# Side-chain swaps in a nanobody against an ArnR1-like winged helix protein

This site posed a mixed chemical problem. A glycine-rich loop offered little but backbone, and it lay between greasy strand residues, edged with acids, and a helix bearing lysines. The target was the ArnR1-like winged helix-turn-helix domain-containing protein from a Candidatus Bathyarchaeota archaeon, and the binder was a 112-residue nanobody (VHH). All structures and binding changes were computed, and none was confirmed by measurement.

Target sequence: MLSSKGKFSFQQRSRIDIIACILENSKGGSRKTKIIYKCNLSFSQFNLYRNYLAENGLLNVLELNDGAEIFEITDKGREFLKDYKRVKDALNEKRI

Starting nanobody: EVQLVESGGGLVQAGGSLRLSCVASGIDVSKRLMAWYRQPPGNERDWVATIVQDYIRYADSVKGRFTVSRDNAKNTLYLQMNSLEPEDTATYYCWDNDTDIWGQGTLVTVSS

This is the structural model for those sequences.
Amino acid sequence: MLSSKGKFSFQQRSRIDIIACILENSKGGSRKTKIIYKCNLSFSQFNLYRNYLAENGLLNVLELNDGAEIFEITDKGREFLKDYKRVKDALNEKRI
Amino acid sequence: EVQLVESGGGLVQAGGSLRLSCVASGIDVSKRLMAWYRQPPGNERDWVATIVQDYIRYADSVKGRFTVSRDNAKNTLYLQMNSLEPEDTATYYCWDNDTDIWGQGTLVTVSS
Repeated sequence: MLSSKGKFSFQQRSRIDIIACILENSKGGSRKTKIIYKCNLSFSQFNLYRNYLAENGLLNVLELNDGAEIFEITDKGREFLKDYKRVKDALNEKRI
Repeated sequence: EVQLVESGGGLVQAGGSLRLSCVASGIDVSKRLMAWYRQPPGNERDWVATIVQDYIRYADSVKGRFTVSRDNAKNTLYLQMNSLEPEDTATYYCWDNDTDIWGQGTLVTVSS
């Protein structure tokens, strides 16, 4: 698949689509590996997005007593998802 | 084989209370990230509450009215629902994050 097929992200997701996937799958809280699996990410990709989202207040990173991390959408993240869905609906694009 | 079985649903008047149970087998609820979701008629599933270790979170719409808890000896997750409103009418599902397994659900109907 060549870059000539890149219009409207035929075979690629935009960064915003990836962010929406991470936030959608963190609504009730989630472990890292579940989000990675659901959003088809590598560990390195997840770490970059997770740091960005946490720094911008869209995602909470909670550390449990045993060192395990739980990822949870914030209220700001929920508003982002509402805006994302409105944009996708207005463009008649498939939501992820 | 992992199974989650919800029970305790039924018909209740507005302002009433119900306690839902989710009996788990094939997993140990004591350390799992587990949640309650609900699906109102004709709508998508909405998150209700989550529990993992000491971490407990509630959706704003149920905060102060619903309480999640578990009994590790019975391998059971509970949802205590108080001050029920007609908007709480839904099929309630128990869910396990690691396995992505859902129960079959238990119907709660709140009449005015």

Residues were numbered sequentially along each chain, without an antibody numbering scheme. In the starting model, the binder's CDR1 and framework met the target's G28–R31 loop, CDR2 lay across the target strands bearing L62, L64, I70 and E72, and CDR3 reached the target's helical K34 and K38. A script chose the swaps, applying each set to the running best, initially the starting nanobody.

## Trial 1: V52I/D54G

The complex with the binder bearing V52I/D54G was predicted to be looser than with the running best. In CDR2, isoleucine rested on target L64 and I70 just as valine had, while glycine gave up a faint touch on target N65. Binder N97 also lost its hydrogen bond to the backbone of target R31. Either extra bulk or a floppier loop could have been responsible.

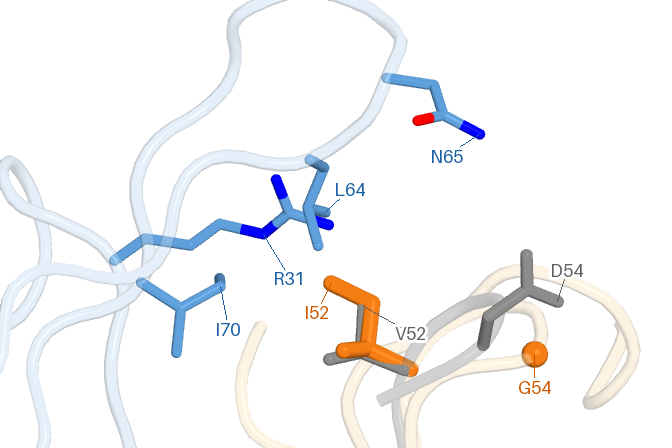
V52I/D54G near target R31, L64, N65 and I70, with old side chains gray, new ones orange and target residues blue. Here and below, any dashes link polar atoms that lie close in one sampled model; the description keeps to bonds found in a majority of the models.

## Trial 2: Y55K

According to the structural model, Y55K left binding essentially unaffected, and it was not adopted. The CDR2 tyrosine had covered target L62 and L64 and hydrogen-bonded to target E72; lysine kept only L64. Binder R57 moved against target L62, perhaps compensating.

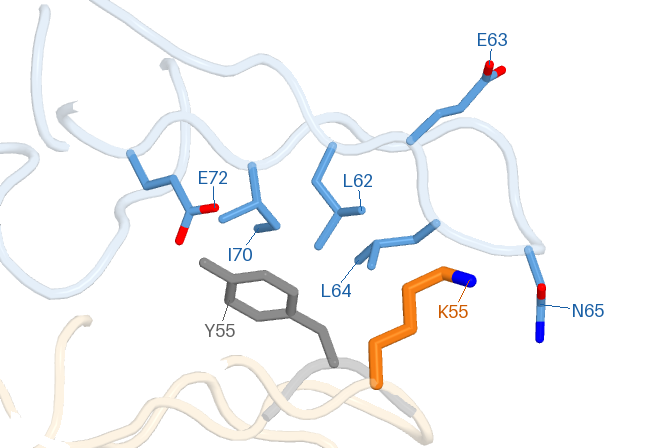
Y55K beside target L62, L64, I70 and E72.

## Trial 3: L33S/V52W

Introducing L33S/V52W gave a large decline in predicted binding. L33 in CDR1 had nestled against target G29, S30 and I70, and binder V52 against target L64 and I70. The variant could not be placed reliably. Serine may have left a gap, or tryptophan may have crowded the strands.

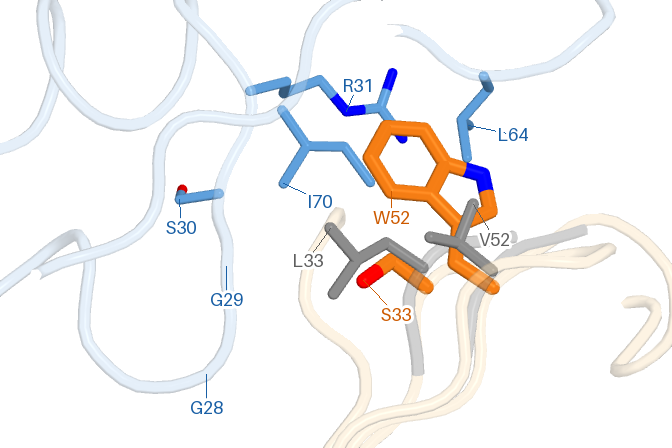
L33S/V52W with target G28–R31, L64 and I70.

## Trial 4: Q53L/D54Y

The modelled complex was much looser with Q53L/D54Y. Q53 in CDR2 had leaned on target L64 and hydrogen-bonded to target D66, while binder D54 grazed target N65. No dependable arrangement emerged, but more hydrophobic side chains plausibly suited this polar loop poorly.

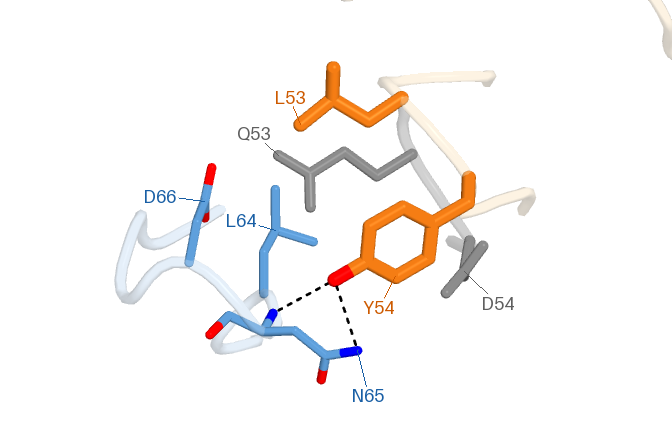
Q53L/D54Y near target L64, N65 and D66.

## Trial 5: D100E

According to the model, D100E decreased binding. The CDR3 aspartate had formed salt bridges with target K34 and K38. Glutamate preserved them and added packing against K38, so the contacts did not explain the decline.

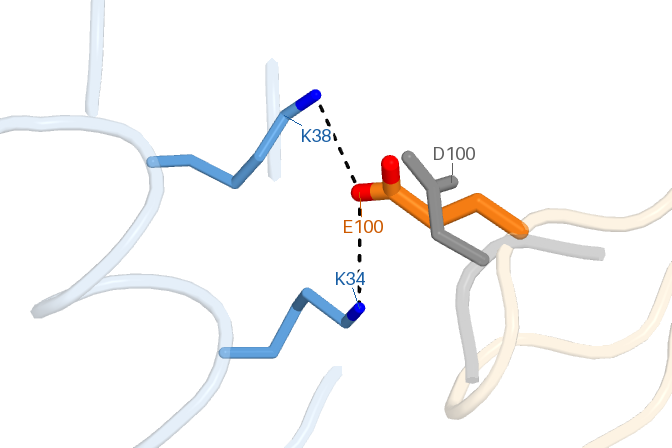
D100E facing target K34 and K38.

## Trial 6: D100I

Introducing D100I brought a decline in predicted binding. Isoleucine lay against target Y37 and K38, but the salt bridges vanished. Binder L33 also left target G29, and binder N97 lost its backbone hydrogen bond to target K34. Nonpolar contact apparently could not replace charge pairing at this basic helix.

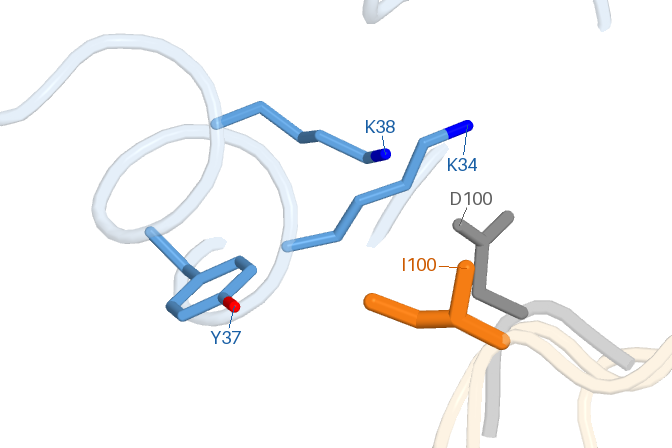
D100I beside target K34, Y37 and K38.

## Trial 7: K31T/L33W

With K31T/L33W, the complex was expected to be far looser than with the running best. These CDR1 positions had supplied a backbone hydrogen bond to target R31 and the leucine's fit between loop and strand. The variant's position was unresolved; tryptophan may have been too large, though it was not tested alone.

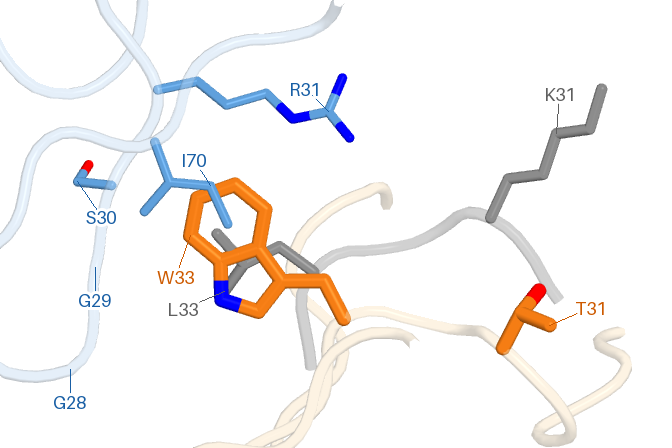
K31T/L33W with target G28–R31 and I70.

## Trial 8: L33F/T50A

The model indicated that L33F/T50A sharply decreased binding, and it offered no trustworthy geometry. Alanine removed the CDR2 hydroxyl that had bonded to the backbone of target G28, while phenylalanine put a rigid ring where leucine had fitted. Either could have contributed.

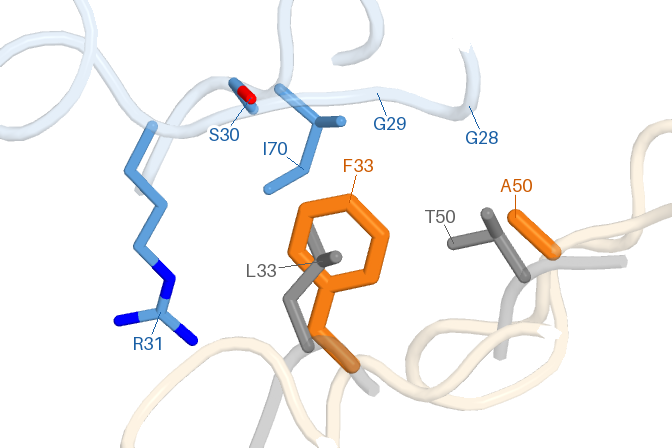
L33F/T50A near target G28–R31 and I70.

## Trial 9: Y55Q/R57L/D100L

Introducing Y55Q/R57L/D100L produced a steep fall in predicted binding, so the starting nanobody remained the running best. New contacts could not be assigned. The swaps removed the ring covering target L62 and L64, along with the charges paired with target E72, K34 and K38, probably undermining both flanks of the site.

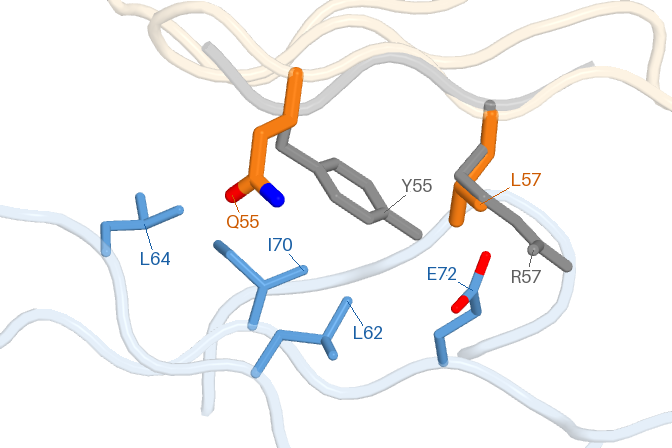
Y55Q/R57L laid onto the earlier design's pose, with target L62, L64, I70 and E72.

## Trial 10: R32S/Y55K/D98E

The complex bearing R32S/Y55K/D98E was predicted to be tighter, and this design became the running best. In CDR3, D98 had only brushed target R31 and K34. The longer glutamate formed a salt bridge with R31 and a backbone hydrogen bond to K34, as binder N97 lost its own backbone bond there. Binder W95 also settled against target G28.

Binder position 32 made no lasting contact before or after, and K55 again kept only target L64. Since Y55K alone had been neutral, D98E was a plausible contributor, but it was not isolated.

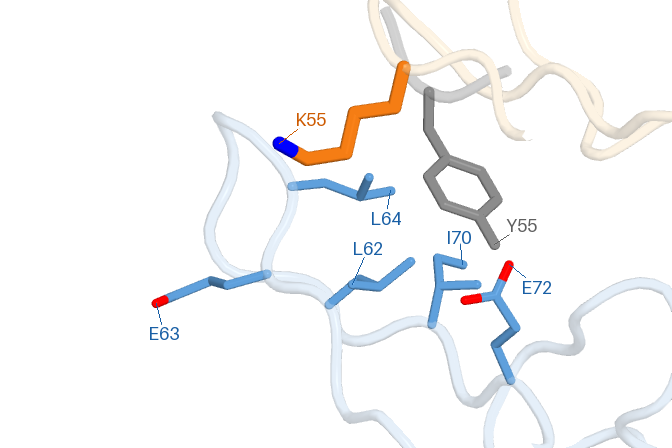
Y55K with target L62, E63, L64, I70 and E72.

## Trial 11: K31T/M34I

According to the model, K31T/M34I increased binding, and both CDR1 swaps were carried forward. Binder K31 had no stable contact in the running best, whereas threonine restored the backbone hydrogen bond to target R31. Neither residue at binder position 34 engaged the target, and a salt bridge from binder E44 to target K85 disappeared. The benefit may have come indirectly, through the shape of CDR1.

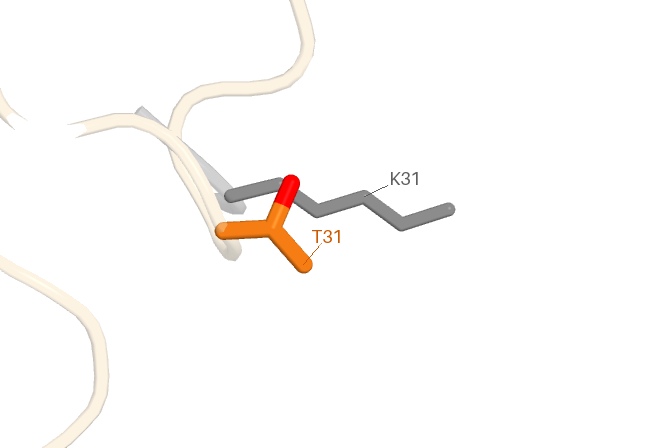
K31T, with no target residue close enough to be drawn.

## Trial 12: R57W/N97T

Introducing R57W/N97T led to a large loss of predicted binding. In CDR2, tryptophan added contact with target I70 but reduced the salt bridge with target E72 to a hydrogen bond. In CDR3, threonine engaged target G28, G29 and K34, abandoning asparagine's hydrogen bonds to target S30 and the R31 backbone.

Binder A35 and W47 gained packing, while binder T31, Q53 and E98 lost hydrogen bonds. The added packing seemed a poor trade for the polar network.

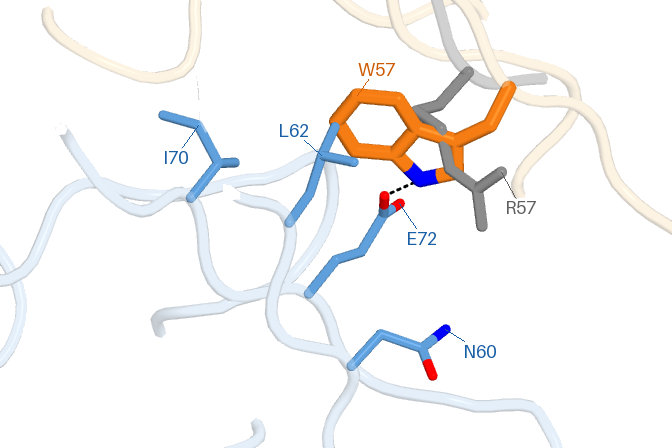
R57W beside target N60, L62, I70 and E72.

## Trial 13: K55L

The modelled complex was tighter with K55L, which joined the running best. Lysine had reached only target L64, whereas leucine lay against target L62, L64 and I70. A branched hydrocarbon appeared to match this greasy strand surface better than lysine or the original tyrosine.

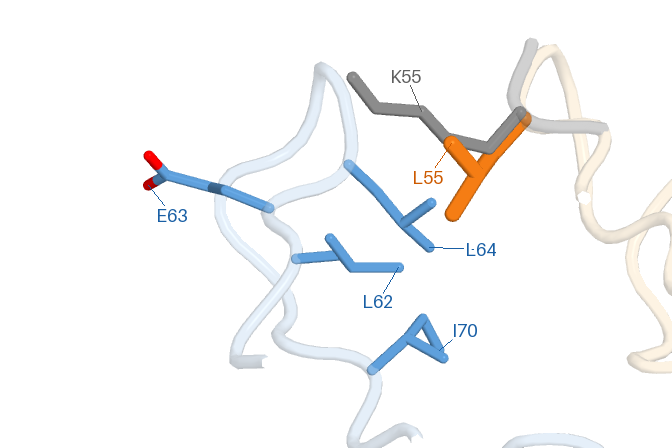
K55L near target L62, E63, L64 and I70.

## Trial 14: V52G

In the structural model, V52G greatly decreased binding. Valine had covered target L64 and I70, and without it the nanobody found no convincing placement. Glycine probably left a cavity and made CDR2 more flexible.

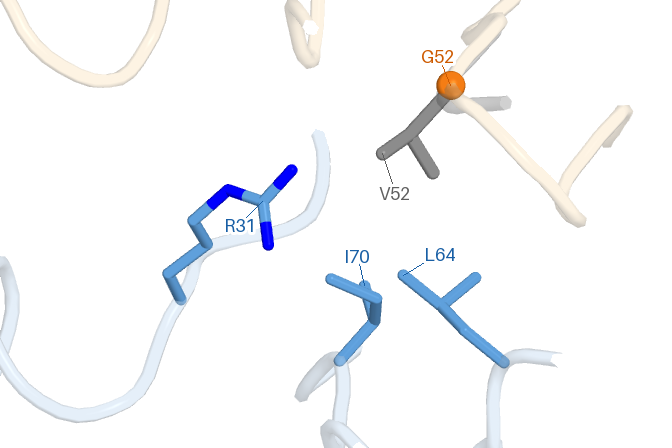
V52G laid onto the earlier design's pose, with target R31, L64 and I70.

## Trial 15: L33V/R57H

Introducing L33V/R57H gave a sharp decline in computed binding and left the new contacts uncertain. Valine may have been too short to span target G29, S30 and I70. Histidine, shorter than arginine and mostly neutral, was unlikely to preserve the salt bridge with target E72.

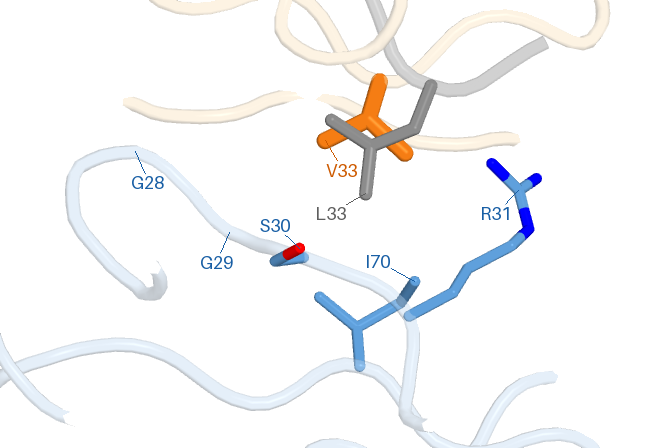
L33V with target G28–R31 and I70.

## Trial 16: T50V/T99R

The complex bearing T50V/T99R was predicted to be much looser. Valine touched target G28 but lacked threonine's hydroxyl for bonding to its backbone. In CDR3, T99 had skimmed target K34, while arginine found no steady partner, possibly because of like-charge repulsion. Binder W47 gained contact with target K27, but binder W95 left G28 and binder E98 lost its backbone bond to K34.

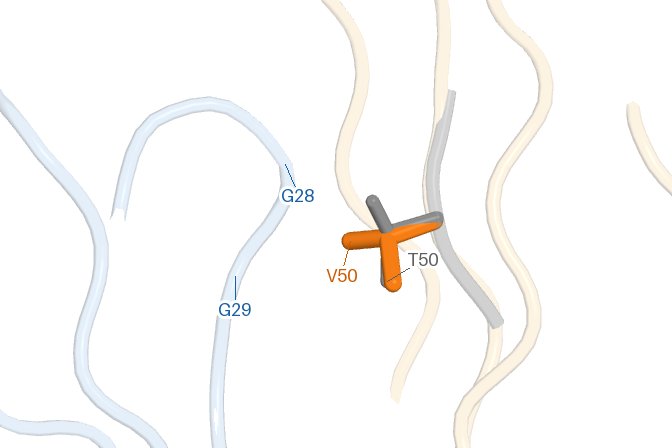
T50V beside target G28 and G29.

## Trial 17: L33E

According to the model, L33E strongly decreased binding. No reliable complex resulted, but this lone swap tied the loss to binder position 33. Burying a carboxylate where leucine had met target G29, S30 and I70 was presumably too costly.

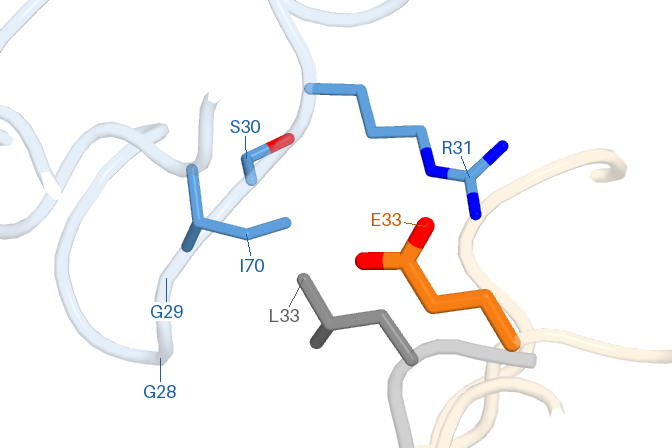
L33E near target G28–R31 and I70.

## Trial 18: L55F/D100E

Introducing L55F/D100E caused a large drop in predicted binding. Phenylalanine retained target L62 and L64 but missed I70. Glutamate paired with target K34 as well as K38, yet binder Y37 and W95 lost their hold on target G28. D100E had been unfavorable alone in an earlier design, so the ring could not take all the blame.

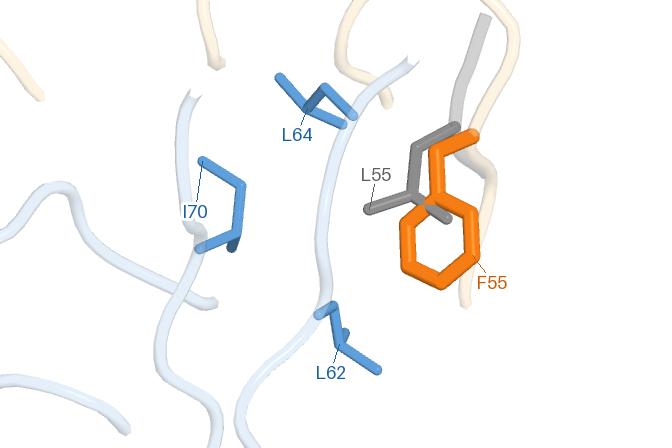
L55F with target L62, L64 and I70.

## The overall best design

The best design came from trial 13 and carried K31T/R32S/M34I/Y55L/D98E relative to the start. It was predicted to bind far better than the starting nanobody, with a confidently modelled interface.

Final sequence: EVQLVESGGGLVQAGGSLRLSCVASGIDVSTSLIAWYRQPPGNERDWVATIVQDLIRYADSVKGRFTVSRDNAKNTLYLQMNSLEPEDTATYYCWDNETDIWGQGTLVTVSS

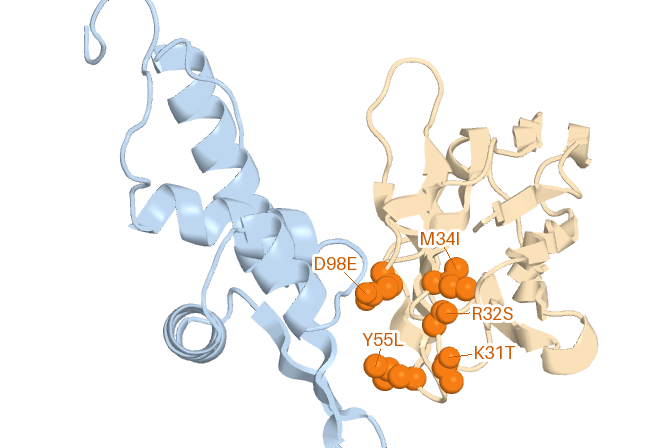
The whole final complex, with the target pale blue, the binder pale orange and side chains that differ from the start as orange spheres.

## What the target wanted from a binder

The predictions favored medium-sized aliphatic side chains at the center: binder L33 against target G29, S30 and I70, and binder V52 and L55 on the hydrophobic strands. Lone swaps supported each, and every variant that altered L33 or V52 fared worse.

Around that center, they favored polar groups of suitable reach. Binder T50 and Y37 bonded to the backbone of target G28, which binder W47 and W95 also covered. Binder T31 and N97 bonded to the same loop, binder Q53 and D54 to target D66 and N65, and the backbone of binder E98 to target K34. Complementary charges held the flanks, with binder R57 at target E72 and binder D100 at target K38, where aspartate outperformed both glutamate and isoleucine.

The predictions argued against a negative charge at binder position 33 and glycine at 52. With less certainty, because those swaps came in combinations, they also disfavored adding aromatic bulk at the center and trading the surrounding hydrogen bonds or salt bridges for hydrophobic contact.